# Antibody loops against an Fe-S oxidoreductase

Target, an Fe-S oxidoreductase from the TACK group: MVRGFKYPVDVRFKCVRCALCCRDTASKVRRILLLPEEVGRLSRITGLKPEEFAEPVDGPYPYTHELKKVDGGCIFLRGNECTIYPFRPLVCRFYPFTLRVRGDEYVFEYTDECPGIGRGQVLGRRFYEELFKMFQKWKRLREGW

Starting antibody Fv: VH: QVQLQESGPGLVKPSETLSLTCTVSGFSVSEGILHWVRQAPGKGLEWLGVILGDGDTRYNTPFTSRLTISVDTSKNQFSLKLSSVTAADTAVYYCAREPSGFFIHWGQGTLVTVSS VL: EIVLTQSPDFQSVTPKEKVTITCRASQSVYSSLHWYQQKPDQSPKLLIKHASTLQSGIPSRFSGSGSGTDFTLTINSLEAEDAATYYCQQPSDYPITFGQGTKLEIK

Co-folded model of the target and the binder:
Amino acid sequence: MVRGFKYPVDVRFKCVRCALCCRDTASKVRRILLLPEEVGRLSRITGLKPEEFAEPVDGPYPYTHELKKVDGGCIFLRGNECTIYPFRPLVCRFYPFTLRVRGDEYVFEYTDECPGIGRGQVLGRRFYEELFKMFQKWKRLREGW
Amino acid sequence: QVQLQESGPGLVKPSETLSLTCTVSGFSVSEGILHWVRQAPGKGLEWLGVILGDGDTRYNTPFTSRLTISVDTSKNQFSLKLSSVTAADTAVYYCAREPSGFFIHWGQGTLVTVSS
Amino acid sequence: EIVLTQSPDFQSVTPKEKVTITCRASQSVYSSLHWYQQKPDQSPKLLIKHASTLQSGIPSRFSGSGSGTDFTLTINSLEAEDAATYYCQQPSDYPITFGQGTKLEIK
């Protein structure tokens, strides 16, 4: 059965380059989880072996690694800018949004932690469709193994 | 094997545009974090700028009006153009690849002399 | 802009001696401080990354230490091949900057 999705209406979002999603905070230890395919891609982009930028983790499935940190921030930060922005992992592309399963459908939710929430234009269905396509693409790749 | 190789004219006249190309093998320029760094004779290393795989760039402040870094994915190359050069732009120019804040792979460097 | 100041600018050293080079940053770069060796007519070569992590293929006589603003590169038992210019570099904020360099010569 193919699940559809629901999303919150009238939510505004624009990244304000605060790097909160990339750093530990007073109340949260940041984990940037990686899929196996993302480990391979980042290794090609950087020329590093996986152990030089990531550590293995025991899940949650389907994730296999997490990014290393320098002083509580992602190893790829420079100032408040991500040096691998075009190659961001799925979890980073989704932030501040997440998907939750509710019955027969997925529901988009977001965290008020991100100061970009409430900024910019109201996000329409097309924004959420693009995120959902990325999720479905990764899900199909994982299941096809 | 990852390799970077600078190429371009070794002599450029004042007020003209310095144009260099870095040819890359062992990875795609569209999946790299790529920099230009220069070194005037007898002097230290000076960072010029960076280009990301999506074409986004950052330039060192003194060069923002004169410097253009671009990619050519069909040739697996990225390029530097520095306009309105003077003798102060005489240097060895290096292309380099950045993993995460440091530079492992460097080209061999090419000397560009600005002289009439 | 984060300025990196190395000391000394120049040092003449006897083989087998211990050499210490310092790098001071104008503001904290945490552990994001890297060291390079450059021999005449060669491109720079990464020695130490993240203040203290030895790059693969670099001899164990090289080591690095420090955090925040004060960093040290140490060469234990200098060898003749270590005659070169050494640079520190920070990537913590734009623009990326290098120290002015420390030239080592062998007596």
């Amino acid at each position: 059965m193919v699940r559809g999705f629901k999303y919150p209406v009238d939510v505004r979002f624009k990244c304000v380059r605060c790097a909160l999603c990339c750093r530990d905070t007073a109340s949260k230890v940041r984990r940037i989880l990686l899929l196996p395919e993302e480990v391979g891609r980042l290794s090609r982009i950087t020329g590093l072996k996986p152990e030089e930028f990531a550590e293995p983790v025991d899940g949650p499935y389907p994730y296999t690694h997490e990014l290393k940190k320098v002083d509580g921030g992602c190893i790829f930060l420079r100032g408040n800018e991500c040096t691998i922005y075009p190659f961001r992992p799925l979890v980073c592309r989704f932030y501040p949004f997440t998907l939750r399963v509710r019955g027969d459908e997925y529901v988009f939710e977001y965290t008020d932690e991100c100061p970009g929430i409430g900024r910019g234009q109201v996000l329409g269905r097309r924004f959420y469709e693009e995120l959902f396509k990325m999720f479905q693409k990764w899900k199909r790749l994982r299941e096809g193994w | 094997q990852v390799q970077l190789q600078e190429s371009g004219p070794g002599l450029v006249k004042p007020s003209e545009t310095l144009s260099l190309t870095c040819t890359v093998s062992g990875f795609s320029v569209s999946e790299g974090i790529l920099h230009w760094v220069r070194q005037a004779p007898g002097k230290g290393l000076e960072w010029l700028g960076v280009i990301l795989g999506d074409g986004d760039t950052r330039y060192n402040t003194p060069f923002t009006s004169r410097l253009t870094i671009s990619v050519d994915t069909s040739k697996n190359q990225f390029s530097l153009k520095l306009s309105s050069v003077t003798a102060a732009d005489t240097a060895v120019y290096y292309c380099a690849r950045e993993p995460s804040g440091f530079f492992i792979h460097w080209g061999q460097g090419t000397l560009v002399t600005v002289s009439s | 802009e984060i300025v990196l100041t190395q000391s000394p600018d120049f040092q003449s050293v006897t083989p087998k001696e211990k050499v210490t080079i310092t790098c001071r940053a104008s503001q904290s770069v945490y552990s994001s401080l890297h060291w390079y060796q450059q021999k005449p007519d060669q491109s720079p070569k990464l020695l130490i990354k993240h203040a203290s992590t030895l790059q693969s293929g670099i001899p164990s006589r090289f080591s690095g230490s420090g955090s925040g603003t004060d960093f040290t590169l140490t060469i234990n038992s200098l060898e003749a091949e270590d005659a070169a210019t050494y640079y520190c570099q920070q990537p913590s904020d734009y623009p990326i900057t290098f120290g002015q360099g420390t030239k080592l010569e062998i007596k």

The site included a helical stretch of the target around Ile45 and loops carrying Asp71, Arg78, Glu81 and Pro86. Target Arg78 formed a salt bridge with heavy-chain Glu98 and was also held by light-chain CDR-L3. Numbering is sequential along each chain.

All structures and binding effects here came from computation, not from measurement. Each variant was compared with the parent, the best design up to that point.

## The heavy-chain loops near target Ile45 and Pro86

Heavy-chain Gly32→Met replaced a CDR-H1 glycine that only grazed target Ile45 and Phe87. The swap was predicted to destabilize the complex and was dropped. No reliable binding geometry emerged, so the new contacts were unknown, although the loop may have lacked room for a long side chain.

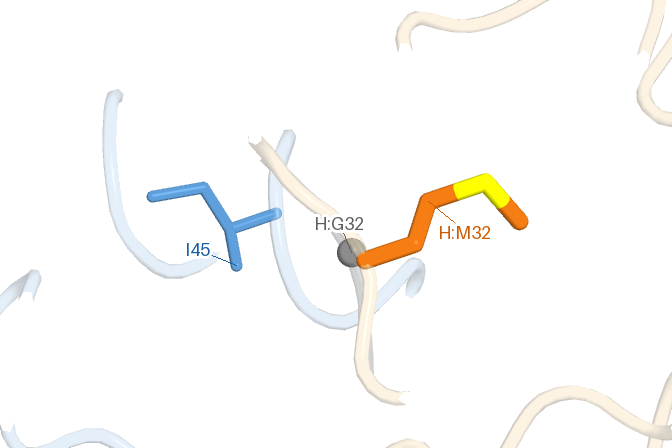
Heavy-chain Gly32→Met beside target Ile45, with the old side chain in gray, the new one in orange and the target in blue. In every panel, a dashed line is a polar contact in that particular model; the text follows the consensus of the predictions, so the two can differ.

In CDR-H2, heavy-chain Leu52→Asp changed a residue that rested against target Pro86. The prediction was a less stable complex, and leucine stayed. This variant could not be placed on the target with confidence either. A carboxylate would plausibly be a poor partner for the nonpolar proline ring, since burying a charge strips away its water.

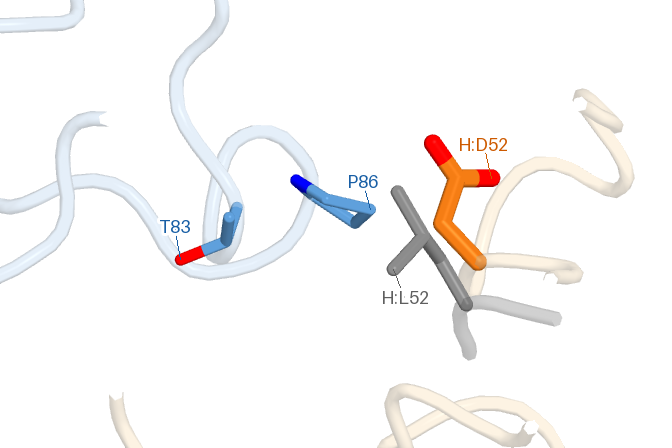
Heavy-chain Leu52→Asp with target Thr83 and Pro86.

Heavy-chain Gly53→Ser added a small polar side chain where glycine had brushed target Pro86 and Phe87. It was predicted to destabilize the complex and was set aside. The pose was too uncertain to interpret, but the loop may depend on backbone angles that glycine adopts most easily.

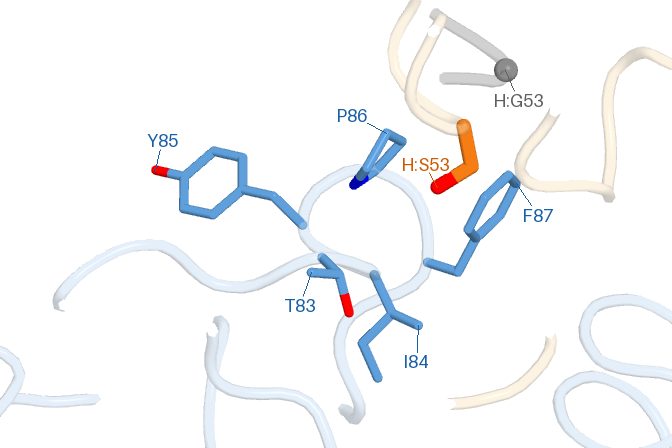
Heavy-chain Gly53→Ser laid onto the parent's pose, near target Thr83, Pro86 and Phe87.

## The light-chain loops near target Asp71 and Arg78

Light-chain Asp93→Glu lengthened an acidic CDR-L3 residue at the fringe of target Arg78 and Gly79. Predicted stability was essentially unchanged, so the parent was retained. Glutamate made the same marginal contacts, and its extra reach produced no salt bridge.

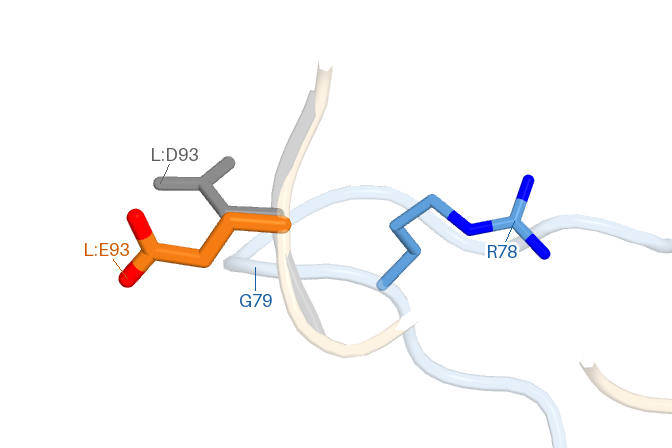
Light-chain Asp93→Glu with target Arg78 and Gly79.

Light-chain Pro91→Ser altered a residue that made a backbone hydrogen bond with target Arg78. This swap was predicted to stabilize the complex, and the variant became the parent. Serine kept the bond, while heavy-chain Phe102 lost its packing against target Leu48. The contacts did not explain the gain; removing the proline ring may have let CDR-L3 settle with less strain.

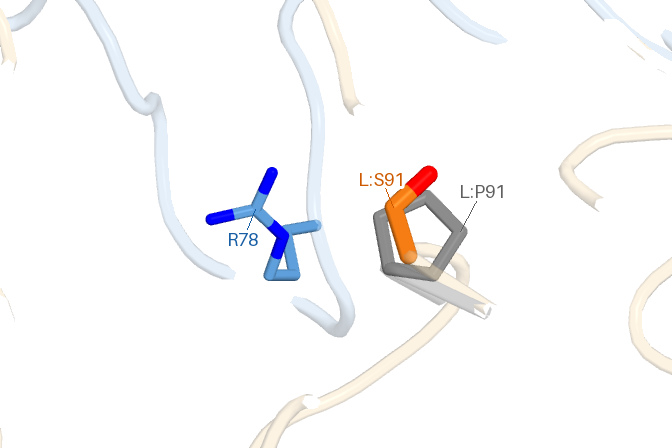
Light-chain Pro91→Ser with target Arg78.

In CDR-L1, light-chain Tyr30→Gly removed a ring that lay against target Asp71. The modelled complex became more stable, and glycine was carried forward alongside light-chain Ser91. Only a glancing contact with target Asp71 remained. The aromatic ring may have been an awkward neighbour for a carboxylate that prefers water, a reminder that a contact need not be favorable.

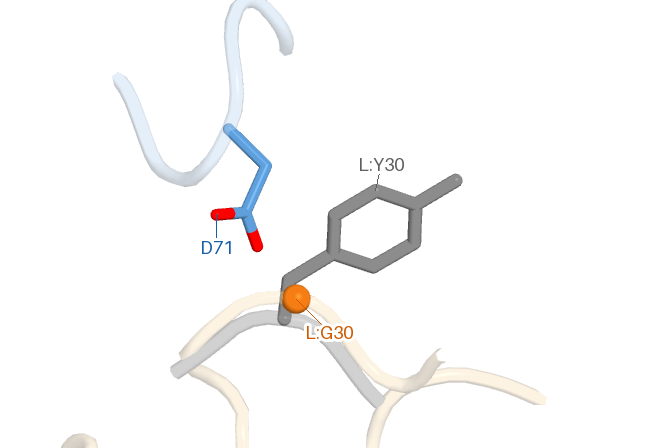
Light-chain Tyr30→Gly with target Asp71.

Light-chain Tyr94→Asn replaced a CDR-L3 residue that hydrogen-bonded to target Arg78 and packed against both it and Glu81. Computed stability held about level, and tyrosine was kept. Asparagine hydrogen-bonded to both target residues and still leaned on Arg78, but the packing against Glu81 disappeared, as did the backbone bond from light-chain Ser91. The gains and losses probably cancelled.

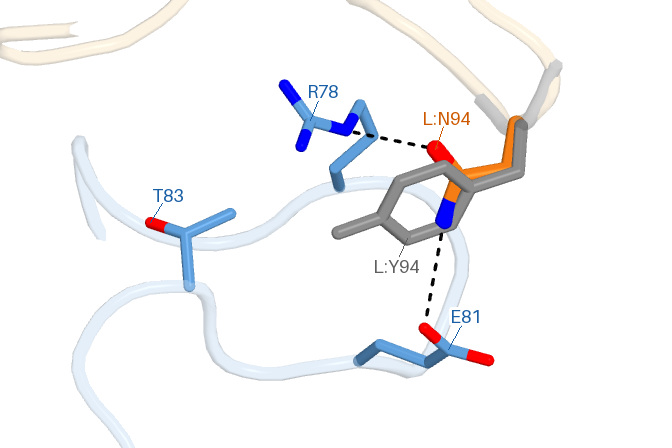
Light-chain Tyr94→Asn with target Arg78, Glu81 and Thr83.

## CDR-H3 near target Leu48

Heavy-chain Pro99→Gly took away a ring that sat against target Thr46 and Leu48. It was predicted to stabilize the complex by a large margin and joined the two light-chain swaps in the parent. Glycine itself only skimmed target Thr46, Leu48 and Phe76, but other heavy-chain residues gained packing: Ile33 against target Ile45, Ser100 against target Ile75, and Phe102 once more against target Leu48. Heavy-chain Arg97 lost its hydrogen bond to the backbone of target Ile45. A smaller, more flexible residue likely allowed the surrounding side chains to seat against this nonpolar surface.

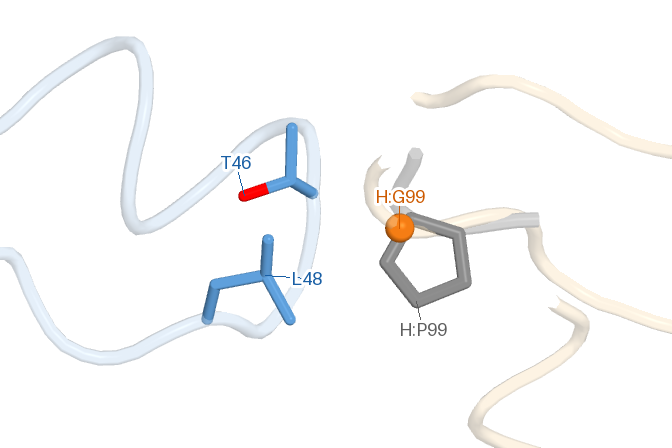
Heavy-chain Pro99→Gly with target Thr46 and Leu48.

## The loops surrounding CDR-H3

Light-chain Gly30→Arg put a long, positive side chain where glycine had scarcely reached target Asp71. The predicted effect was neutral, and glycine remained. Arginine packed against target Asp71 but also approached the like charge of target Arg23, which may have offset any benefit. Its tolerance suggested that size alone had not been tyrosine's drawback.

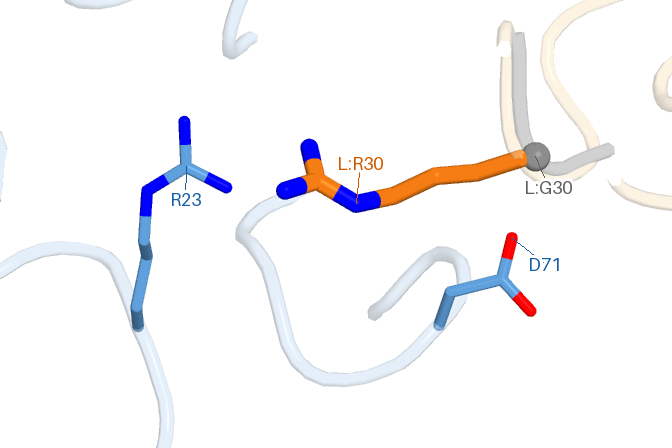
Light-chain Gly30→Arg with target Arg23 and Asp71.

Heavy-chain Gly32→Phe introduced an aromatic ring at the glycine bordering target Ile45 and Phe87. The complex was predicted to be destabilized, so the parent stood. Phenylalanine made only faint contact with target Ile45 and none with Phe87. Together with the methionine result, this suggested that the position accommodated bulk poorly.

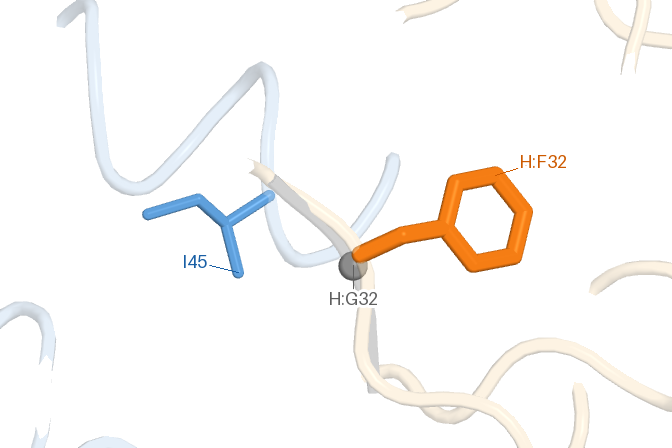
Heavy-chain Gly32→Phe with target Ile45.

Heavy-chain Asp54→Leu exchanged an acid lying against target Pro86 for a hydrophobic residue. It made little difference to predicted stability and was not adopted. Leucine found no consistent target contact, while heavy-chain Leu52 gained packing against target Thr83, perhaps in compensation.

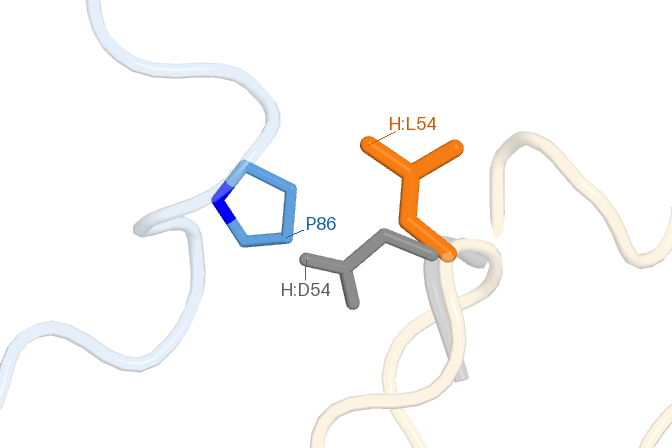
Heavy-chain Asp54→Leu with target Pro86.

Heavy-chain Arg58→Phe removed a charge that formed a salt bridge with target Glu81 but sat close to target Arg17. The modelled complex was about as stable as before, and arginine stayed. Phenylalanine packed against target Glu81; heavy-chain Glu31 also gained contact with target Phe87, and heavy-chain Ile33 and Leu52 with target Thr83. Added packing and relief from repulsion apparently balanced the lost salt bridge.

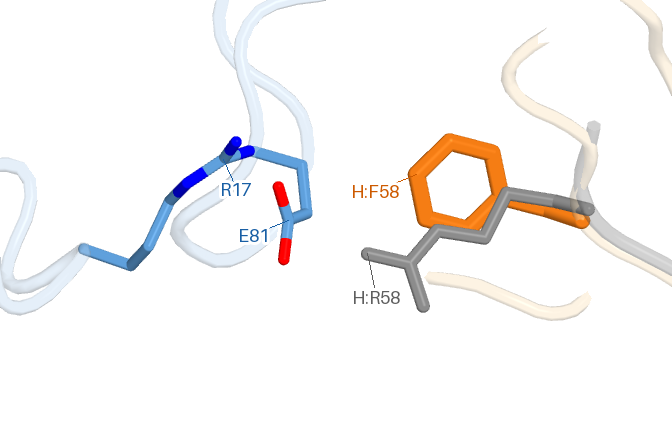
Heavy-chain Arg58→Phe with target Arg17 and Glu81.

Light-chain Ser92→Arg changed a residue whose backbone hydrogen-bonded to that of target Gly79. Predicted stability hardly moved, leaving the parent in place. Arginine preserved the bond, and the side chain probably mattered little because the interaction used only main-chain atoms.

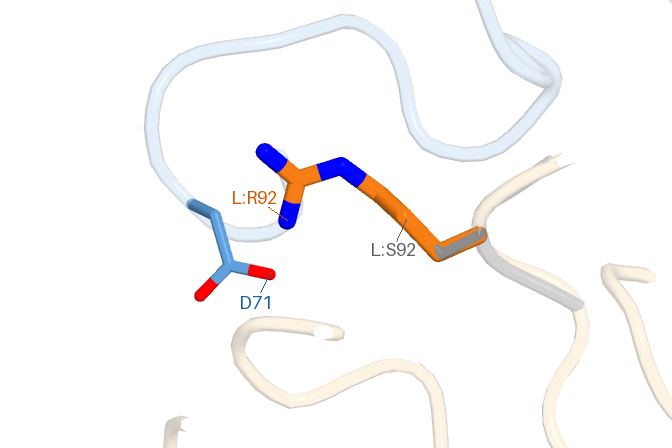
Light-chain Ser92→Arg with target Asp71.

Heavy-chain Gly53→Val placed a branched side chain at a glycine that, in this parent, lightly touched target Phe87. The swap was predicted to destabilize the complex and was discarded. Valine packed against target Pro86 and Phe87, and heavy-chain Ile33 gained target Thr83. However, packing was lost between heavy-chain Glu31 and target Ile45, heavy-chain Leu52 and target Pro86, and light-chain Tyr94 and target Glu81. Since serine had also fared poorly, even a modest side chain here may have disturbed how the antibody sat.

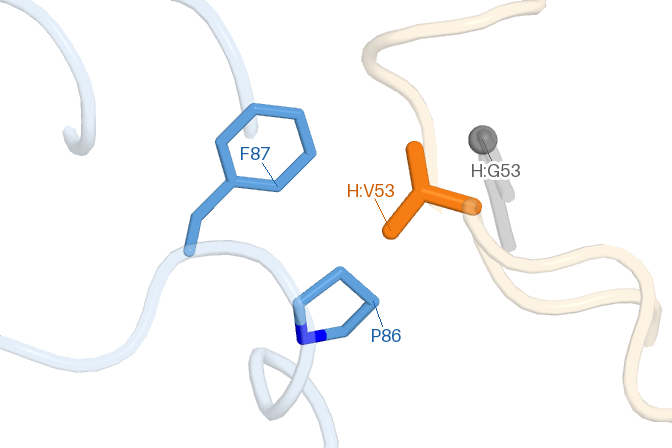
Heavy-chain Gly53→Val with target Pro86 and Phe87.

## The whole interface

The best design combined light-chain Pro91→Ser + light-chain Tyr30→Gly + heavy-chain Pro99→Gly, and its complex was predicted to be far more stable than the starting one.

Its sequence: VH: QVQLQESGPGLVKPSETLSLTCTVSGFSVSEGILHWVRQAPGKGLEWLGVILGDGDTRYNTPFTSRLTISVDTSKNQFSLKLSSVTAADTAVYYCAREGSGFFIHWGQGTLVTVSS VL: EIVLTQSPDFQSVTPKEKVTITCRASQSVGSSLHWYQQKPDQSPKLLIKHASTLQSGIPSRFSGSGSGTDFTLTINSLEAEDAATYYCQQSSDYPITFGQGTKLEIK

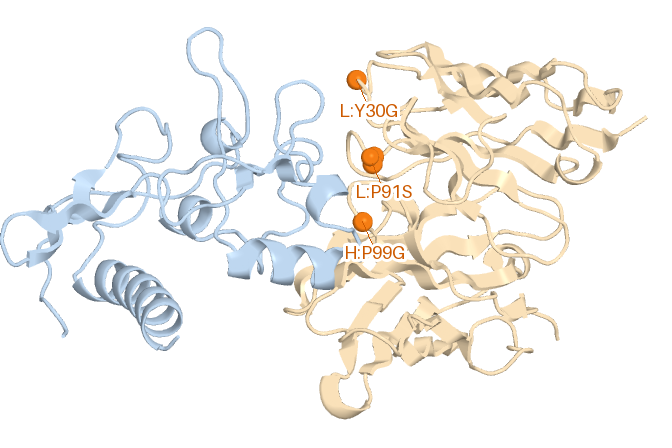
The final complex, with the target in pale blue, the antibody in pale orange and the side chains that differ from the start as orange spheres.

In this confidently modelled interface, target Arg78 was held by heavy-chain Glu98 and light-chain Ser91, Tyr94 and Ile96. Salt bridges joined heavy-chain Glu31 to target Arg41 and Arg44, and light-chain Lys49 to target Glu52. Heavy-chain Ile33, Leu52, Ser100 and Phe102 covered target Ile45, Pro86, Ile75, Phe76 and Leu48. Most of these antibody positions were never varied, so their importance was inferred from the structure.

The predictions favor keeping those complementary charges and that packing, including a nonpolar residue at heavy-chain 52. They favor glycine at heavy-chain 32, 53 and 99, serine at light-chain 91, and glycine or arginine at light-chain 30. Heavy-chain 54 and 58 and light-chain 92, 93 and 94 tolerated the alternatives tried. The choices to avoid are added side chains at heavy-chain 32 and 53, aspartate at heavy-chain 52, tyrosine at light-chain 30, and proline at light-chain 91 or, above all, heavy-chain 99.